Fitting a nanobody to alkylmercury lyase

How can a few loops hold on to a surface that mixes charged side chains, nonpolar patches and backbone groups? Any polar group they bury gives up water and needs a new partner. That is the problem posed by this site on alkylmercury lyase from Intrasporangiaceae. All structures and outcomes here are computed, and none has been checked by experiment.

Target sequence: MNVELLVIPQCPGLDEAARLLRTALNDIGLAQTPFTVEVIDTDERARSRGFAGSPAFVVDGVDLFASAEAAGSMACRVYSTPDGLRNVPAVRDLRQALKEQAAKAAGSDRGHPRSHRPRGV

Starting nanobody: QVQLVETGGGLVQAGGSLRLSCAASGRTSSLIIMAWFRQAPGTEREFVALILRSGTTKYADSVKGRFVISRDNDKNMAYLQMNSLKSEDTAIYYCGAGEKITEQKIDSENLYDYWGQGTQVTVSS

The predicted pose of the binder on its target:
């Protein structure tokens, strides 16, 4: 399971996003799962990573908060939380998204019979 | 695309202090981490201290309480204040910088993309 936190150079939410990601991974029993942090500072890097805004939480190449709605800003990203629009998701939503992505990895690893969507792009 | 230059090394008596500086130039906006490593003759590079763009720090156990790392993102500088120096601190000190980190192994030299030429610190007993 490959976990990544992608940010722009002056992302105000970097420290909080990193703390939330570590907390969420621990809470779901993945205390030994490390994550990487990478700064996205060029259009080429943004395109190659499928970057949709900062901060982005990516697991196995899949943005955990991608939606059917077209993503907004390439520079900054907002998350809807119980406390309003924030630059990081609620930890509870991050836990749920991580659990769902981990379950997909486990099913795929077992040769699950499927109509299947691939991991990430 | 990034160049690092260390300054501030020299000869100092045990118990003394030195301040090292690392100036980063070029494409510095991608640097998420800056660090100091050191190498004594016949040894591998050893982690000393790191600082993230956010200000978060980590220290090797051998320097905790004696050394302080700091960073000025606007000037693209990192600093190492070395206090209560001991003869075992004698080494060439290298500044390193990286564009990507792994959360749990950020003290490994393999994670740093750019290195300076080093500055000698010699602590006489």
């Amino acid at each position: 399971m490959n976990v990544e936190l992608l940010v722009i150079p002056q992302c105000p939410g970097l420290d909080e996003a990193a703390r939330l990601l570590r907390t969420a991974l621990n809470d779901i029993g993945l205390a030994q799962t490390p994550f990487t942090v990478e700064v996205i500072d060029t259009d080429e890097r943004a395109r190659s990573r499928g970057f949709a805004g900062s901060p982005a939480f990516v697991v196995d190449g899949v943005d955990l908060f991608a939606s059917a709605e077209a993503a907004g800003s390439m520079a900054c990203r907002v998350y809807s939380t119980p406390d309003g629009l924030r630059n990081v998701p609620a930890v509870r939503d991050l836990r749920q998204a991580l659990k769902e992505q981990a379950a997909k990895a486990a099913g795929s690893d077992r040769g699950h019979p499927r109509s299947h969507r691939p991991r990430g792009v | 695309q990034v160049q690092l230059v260390e300054t501030g090394g020299g000869l100092v008596q045990a118990g003394g202090s030195l301040r090292l500086s690392c100036a980063a130039s070029g494409r510095t906006s991608s640097l998420i981490i800056m660090a100091w490593f050191r190498q004594a003759p016949g040894t591998e590079r050893e982690f000393v201290a790191l600082i993230l763009r956010s200000g978060t720090t980590k220290y090797a156990d051998s320097v905790k309480g004696r050394f302080v790392i700091s960073r000025d993102n606007d000037k693209n500088m990192a600093y190492l204040q070395m206090n209560s120096l001991k003869s075992e601190d004698t080494a060439i000190y290298y500044c390193g910088a990286g564009e990507k980190i792994t959360e749990q192994k950020i003290d490994s030299e393999n994670l740093y993309d750019y290195w300076g030429q080093g500055t000698q610190v010699t602590v006489s007993s």

Residues are numbered sequentially along each chain, without an antibody scheme. Substitutions are always in the nanobody, whose binding loops are CDR1, CDR2 and CDR3. Each mutant is compared with the template, the best design so far. The first template has no reliably predicted binding position.

What happens with methionine in place of Gln104, in CDR3? Prediction: the mutant ranks better and becomes the template. A defined complex emerges, with Met104 grazing target Arg22, Ala31 and Pro34. A less polar side chain may suit this spot, though such light contact hardly explains the gain.

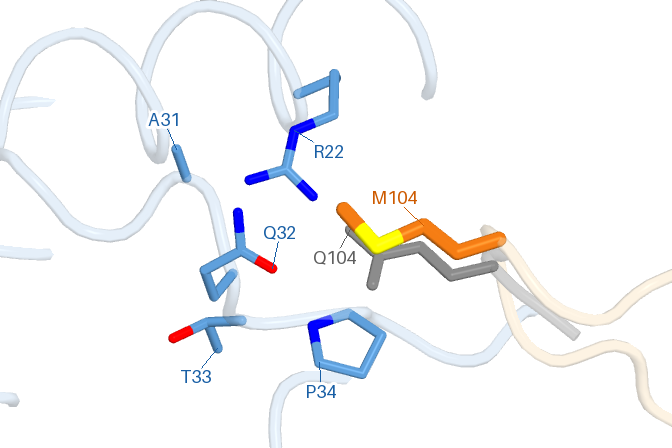
Methionine in place of Gln104 near target Arg22, Ala31 and Pro34, with the old side chain gray, the new one orange and target residues blue. Throughout, dashed lines are the polar contacts of just the one model drawn; only those that persist from model to model count as bonds in the text.

What about lysine in place of neighboring Glu103? Prediction: it ranks far worse. Glutamate forms a salt bridge with target Arg22, lies against target Phe35 and hydrogen-bonds to its backbone. With lysine, no reliable complex forms, plausibly because a positive charge now faces the arginine.

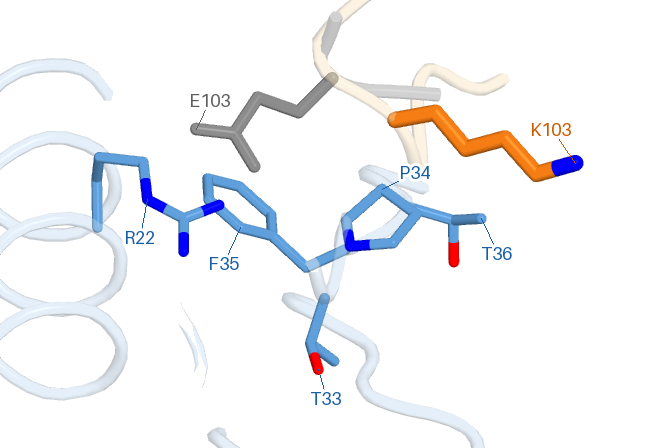
Lysine in place of Glu103, overlaid on the earlier pose, near target Arg22 and Phe35.

How does tyrosine in place of Glu103 fare? Prediction: it comes out far behind, again without a settled binding position. Tyrosine is neutral, so repulsion cannot explain both results. Loss of the carboxylate that pairs with target Arg22 could.

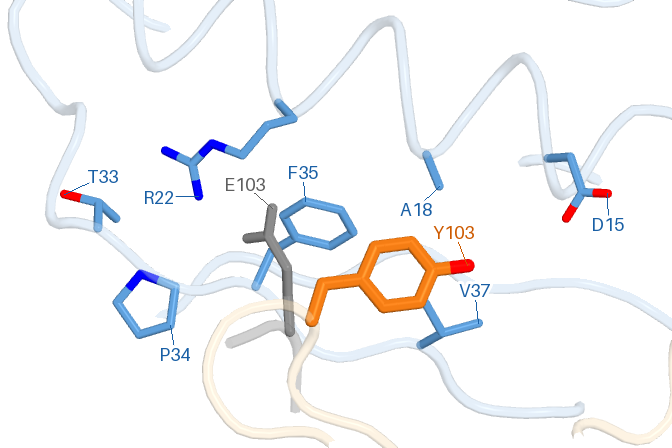
Tyrosine in place of Glu103, with target Arg22 and Phe35.

In CDR1, what does lysine in place of Ser30 do? Prediction: the ranking stays about level, and serine remains. Serine rests against target Asp41, whereas Lys30 hydrogen-bonds to it through its own backbone. The added positive charge finds no salt bridge.

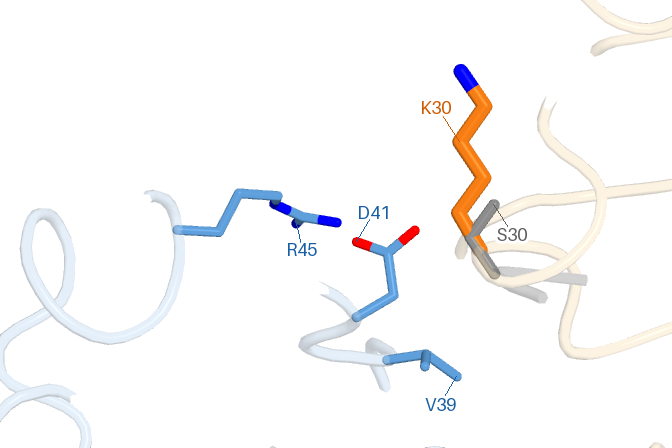
Lysine in place of Ser30, with target Val39, Asp41 and Arg45.

What follows from aspartate in place of Ser29, threonine in place of Ile101 and glutamate in place of Thr102? Prediction: the mutant ranks far worse and has no dependable pose. In the template, Ser29 hydrogen-bonds to target Asp41, Ile101 pairs backbones with target Val37 and leans on it, and Thr102 meets target Thr36. Charge repulsion or lost nonpolar contact could be responsible, but the effects cannot be separated.

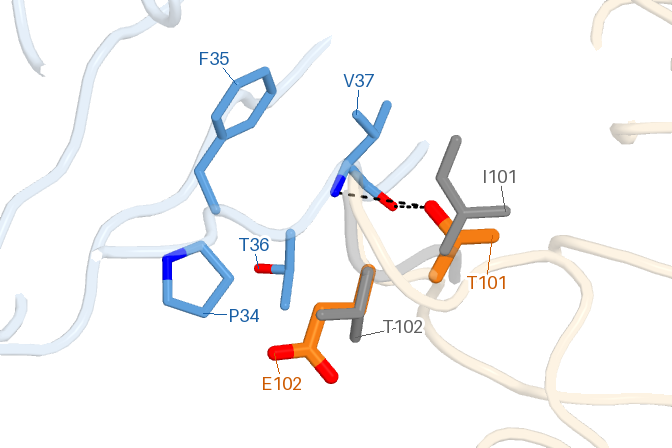
Threonine in place of Ile101 and glutamate in place of Thr102, with target Thr36 and Val37.

And aspartate in place of Glu103? Prediction: it comes out ahead and is carried forward. The salt bridge to target Arg22 and the bonds to target Phe35 survive. Binder Met104 gains contact with target Gln32, while binder Thr102 leaves target Thr36. The shorter acid may hold the same partners with less flexibility to give up.

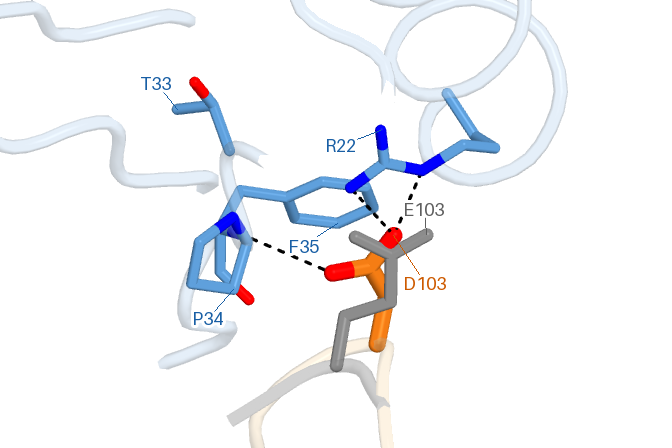
Aspartate in place of Glu103, with target Arg22 and Phe35.

What is the effect of glycine in place of Arg27, in CDR1? Prediction: the mutant ranks worse. Arginine's salt bridge with target Asp41 disappears, and glycine makes no lasting contact. Binder Thr56 also loses its hydrogen bond to target Asp15, suggesting that the charge pair helps position more than its own loop.

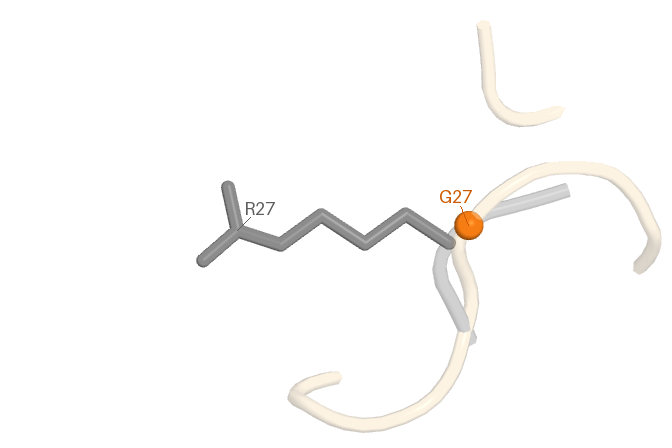
Glycine in place of Arg27, with the old binder overlaid on the new pose and no target residue near enough to draw.

How does phenylalanine in place of Ile101, in CDR3, compare? Prediction: it ranks better, giving a new template. Both residues form a backbone hydrogen bond with target Val37 and press against it. The flat ring may cover this nonpolar strand residue more fully, although binder Ile32 loses its own contact there.

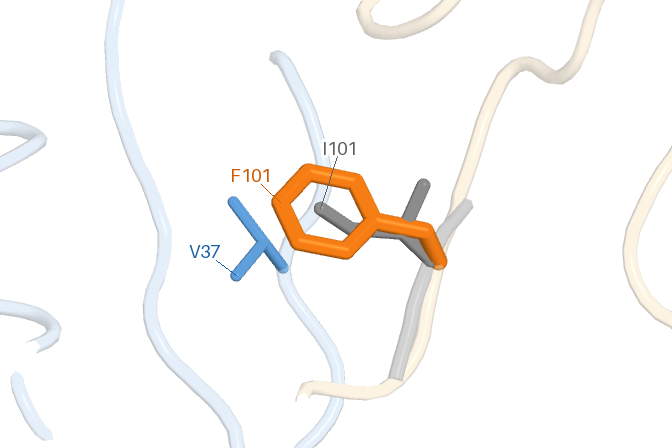
Phenylalanine in place of Ile101, beside target Val37.

What comes of glycine in place of Arg27, phenylalanine in place of Glu99 and isoleucine in place of Asp103? Prediction: the combination falls far behind, with no credible pose. It removes the charges that pair with target Asp41 and Arg22, while Glu99 only skims target Val37 to Val39. The result fits the earlier losses at 27 and 103 but says little about 99.

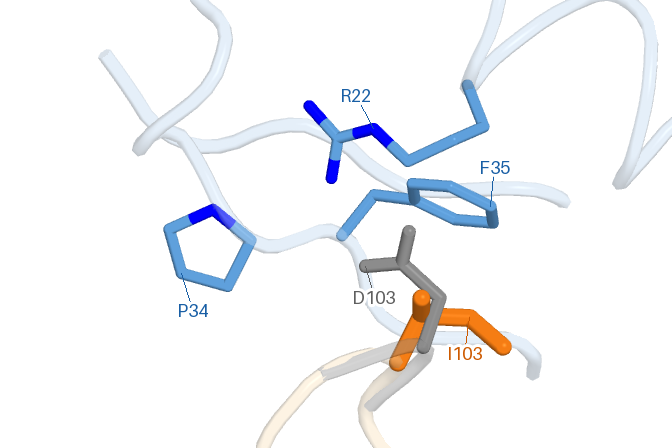
Isoleucine in place of Asp103, with target Arg22, Pro34 and Phe35.

What about arginine in place of Lys100, in CDR3? Prediction: the rank is essentially unchanged, so lysine stays. Both long side chains lie along target Thr36 and Glu38. Arginine also brings its charge near target Arg45, with no evident net cost.

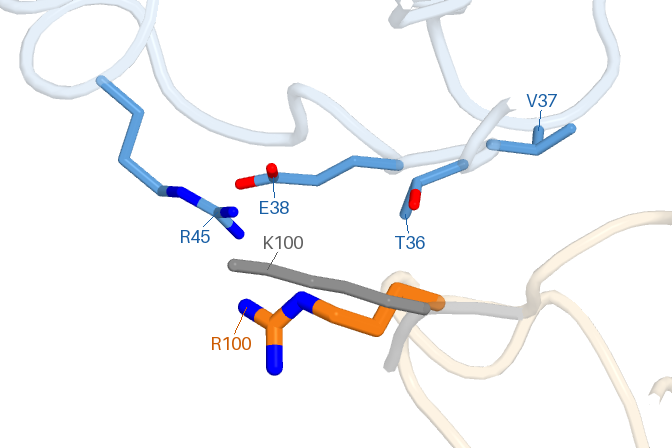
Arginine in place of Lys100, with target Thr36, Glu38 and Arg45.

What happens with phenylalanine in place of Arg53, arginine in place of Lys100 and glutamate in place of Leu111? Prediction: the mutant ranks better, and all three enter the template. In CDR2, Arg53 only brushes target Pro9 and Gln10, whereas Phe53 nestles against both and target Leu14. Position 100 keeps its partners, and 111 makes no steady contact. Binder Ile32 regains target Val37 and framework Asn73 hydrogen-bonds to target Gln10, while binder Ser29 loses its bond to target Asp41. A ring on a largely nonpolar patch is an appealing explanation, but Phe53 is never tested alone.

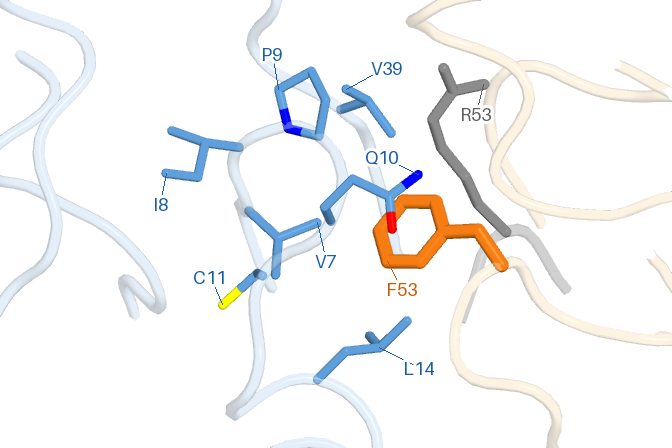
Phenylalanine in place of Arg53, with target Pro9, Gln10 and Leu14.

How does tryptophan in place of Phe101 do? Prediction: it comes out behind. The contacts with target Val37 persist, and binder Thr102 gains a hydrogen bond to target Thr36. However, binder Ile32 and Phe53 lose target Leu14, and binder Asn73 loses its bond to target Gln10. The larger ring may nudge the other loops out of place.

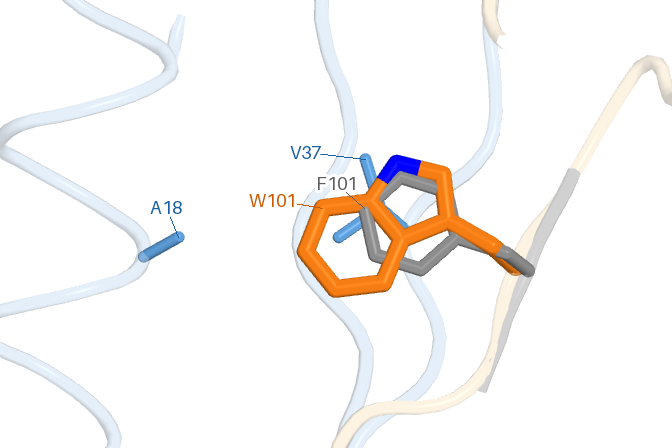
Tryptophan in place of Phe101, with target Ala18 and Val37.

What does glycine in place of Ser30 change? Prediction: the two rank about equally, and the template stands. Serine's contact with target Val39 and Asp41 fades to a light touch, so this side chain seems to contribute little.

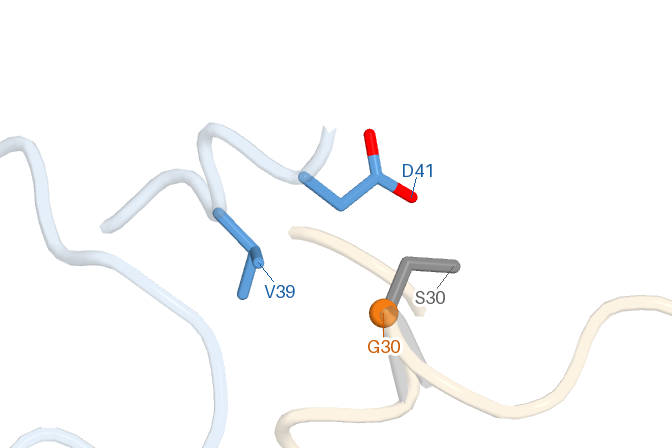
Glycine in place of Ser30, with target Val39 and Asp41.

And tyrosine in place of Ser108, in CDR3? Prediction: it comes out roughly even and is not kept. Neither residue engages the target steadily. Binder Asn73 parts from target Gln10 without apparent penalty.

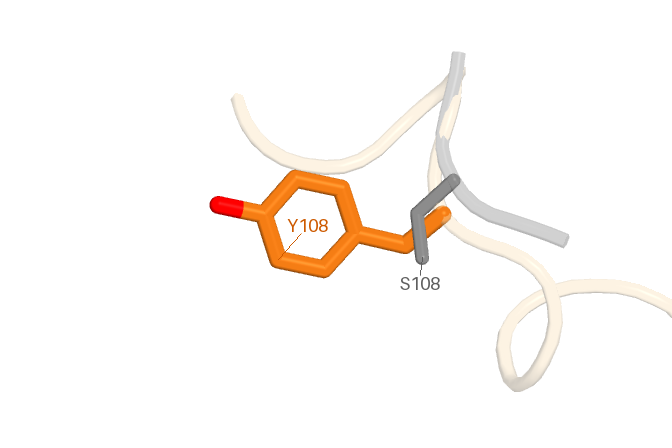
Tyrosine in place of Ser108, with no target residue near enough to draw.

What about tyrosine in place of Ser29, in CDR1? Prediction: the rank hardly moves, and serine stays. The ring turns glancing contacts with target Pro9 and Asp41 into firmer ones. Possibly offsetting this, binder Phe53 loses target Pro9 and binder Glu99 approaches the like-charged target Asp41.

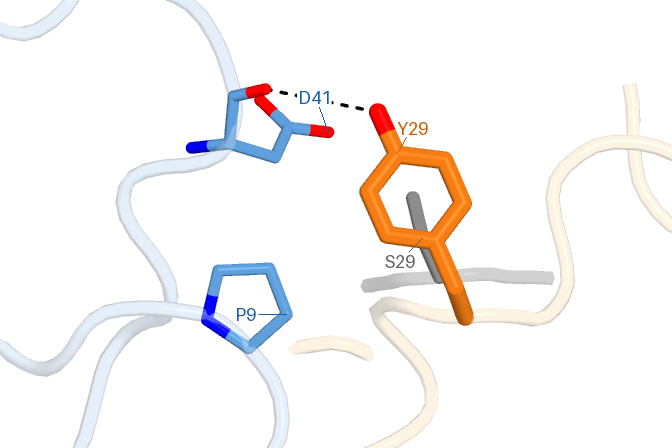
Tyrosine in place of Ser29, with target Pro9 and Asp41.

How does serine in place of Thr56, in CDR2, compare? Prediction: it is a near tie, leaving threonine in the template. Both hydrogen-bond to target Asp15, so the shared hydroxyl appears sufficient without threonine's methyl group.

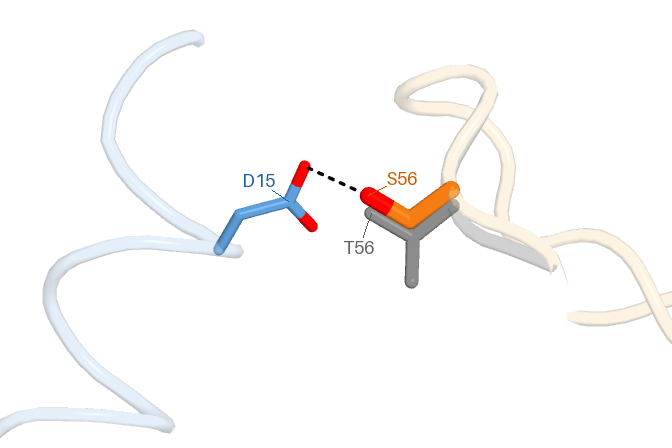
Serine in place of Thr56, beside target Asp15.

What results from phenylalanine in place of Ser30, tyrosine in place of Phe53 and serine in place of Arg100? Prediction: this mutant ranks worse. Tyr53 gains a hydrogen bond to the backbone of target Cys11 but loses target Pro9. Phe30 gives up target Val39, and Ser100 gives up target Thr36. Thinner packing may outweigh the new bond, though no single substitution can be blamed.

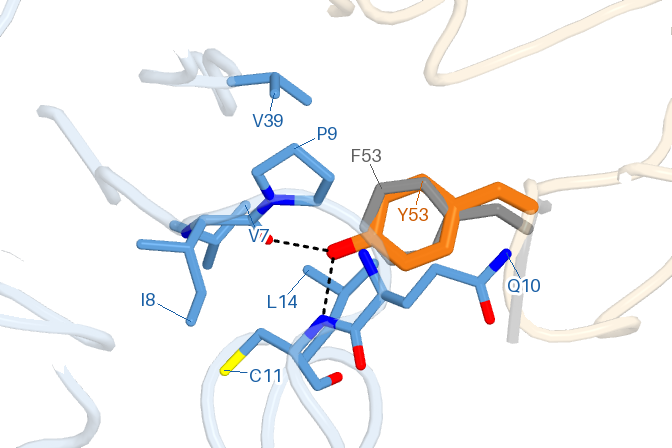
Tyrosine in place of Phe53, with target Pro9, Gln10, Cys11 and Leu14.

What about methionine in place of Ser29, aspartate in place of Ser30 and tyrosine in place of Phe101? Prediction: the mutant comes out behind. Met29 just reaches target Pro9, and Asp30 sets a negative charge beside target Asp41. Tyr101 preserves the contacts with target Val37, but binder Phe53 slips off target Pro9 and Leu14. Either the repulsion or the lost packing could contribute.

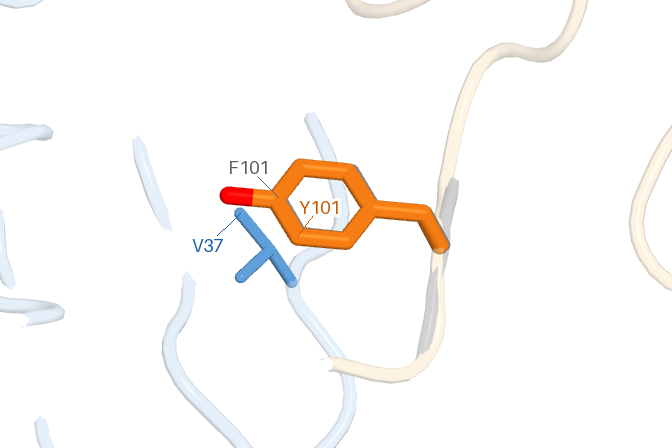
Tyrosine in place of Phe101, beside target Val37.

The best design overall carries Phe53, Arg100, Phe101, Asp103, Met104 and Glu111. It ranks far better than the start, and its interface is predicted with confidence.

Final nanobody: QVQLVETGGGLVQAGGSLRLSCAASGRTSSLIIMAWFRQAPGTEREFVALILFSGTTKYADSVKGRFVISRDNDKNMAYLQMNSLKSEDTAIYYCGAGERFTDMKIDSENEYDYWGQGTQVTVSS

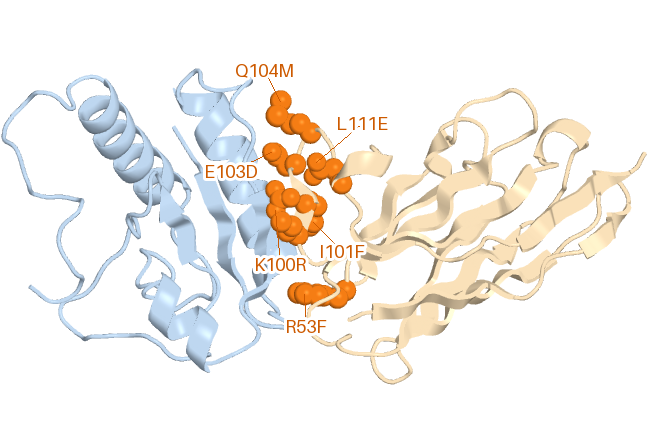
The final complex, with the target pale blue, the binder pale orange and side chains that differ from the start as orange spheres.

For this target, the predictions favor an acid at binder position 103, preferably aspartate, to pair with target Arg22 beside the backbone of target Phe35. They also favor arginine at 27, opposite target Asp41. Phenylalanine at 101 suits target Val37, and methionine at 104 suits the loop around target Pro34. Less certainly, phenylalanine at 53 suits target Pro9 and Leu14, alongside binder Ile32. Hydroxyl side chains at 54 and 56 meet target Asp15, and either lysine or arginine serves at 100, along target Thr36 and Glu38.

The predictions argue against removing either salt bridge, enlarging 101 to tryptophan and, more tentatively, placing acids near target Asp41. Single substitutions at 29, 30 and 108 make little difference, so the modelled interface depends more on matched charges and well-sized nonpolar side chains than on added bulk.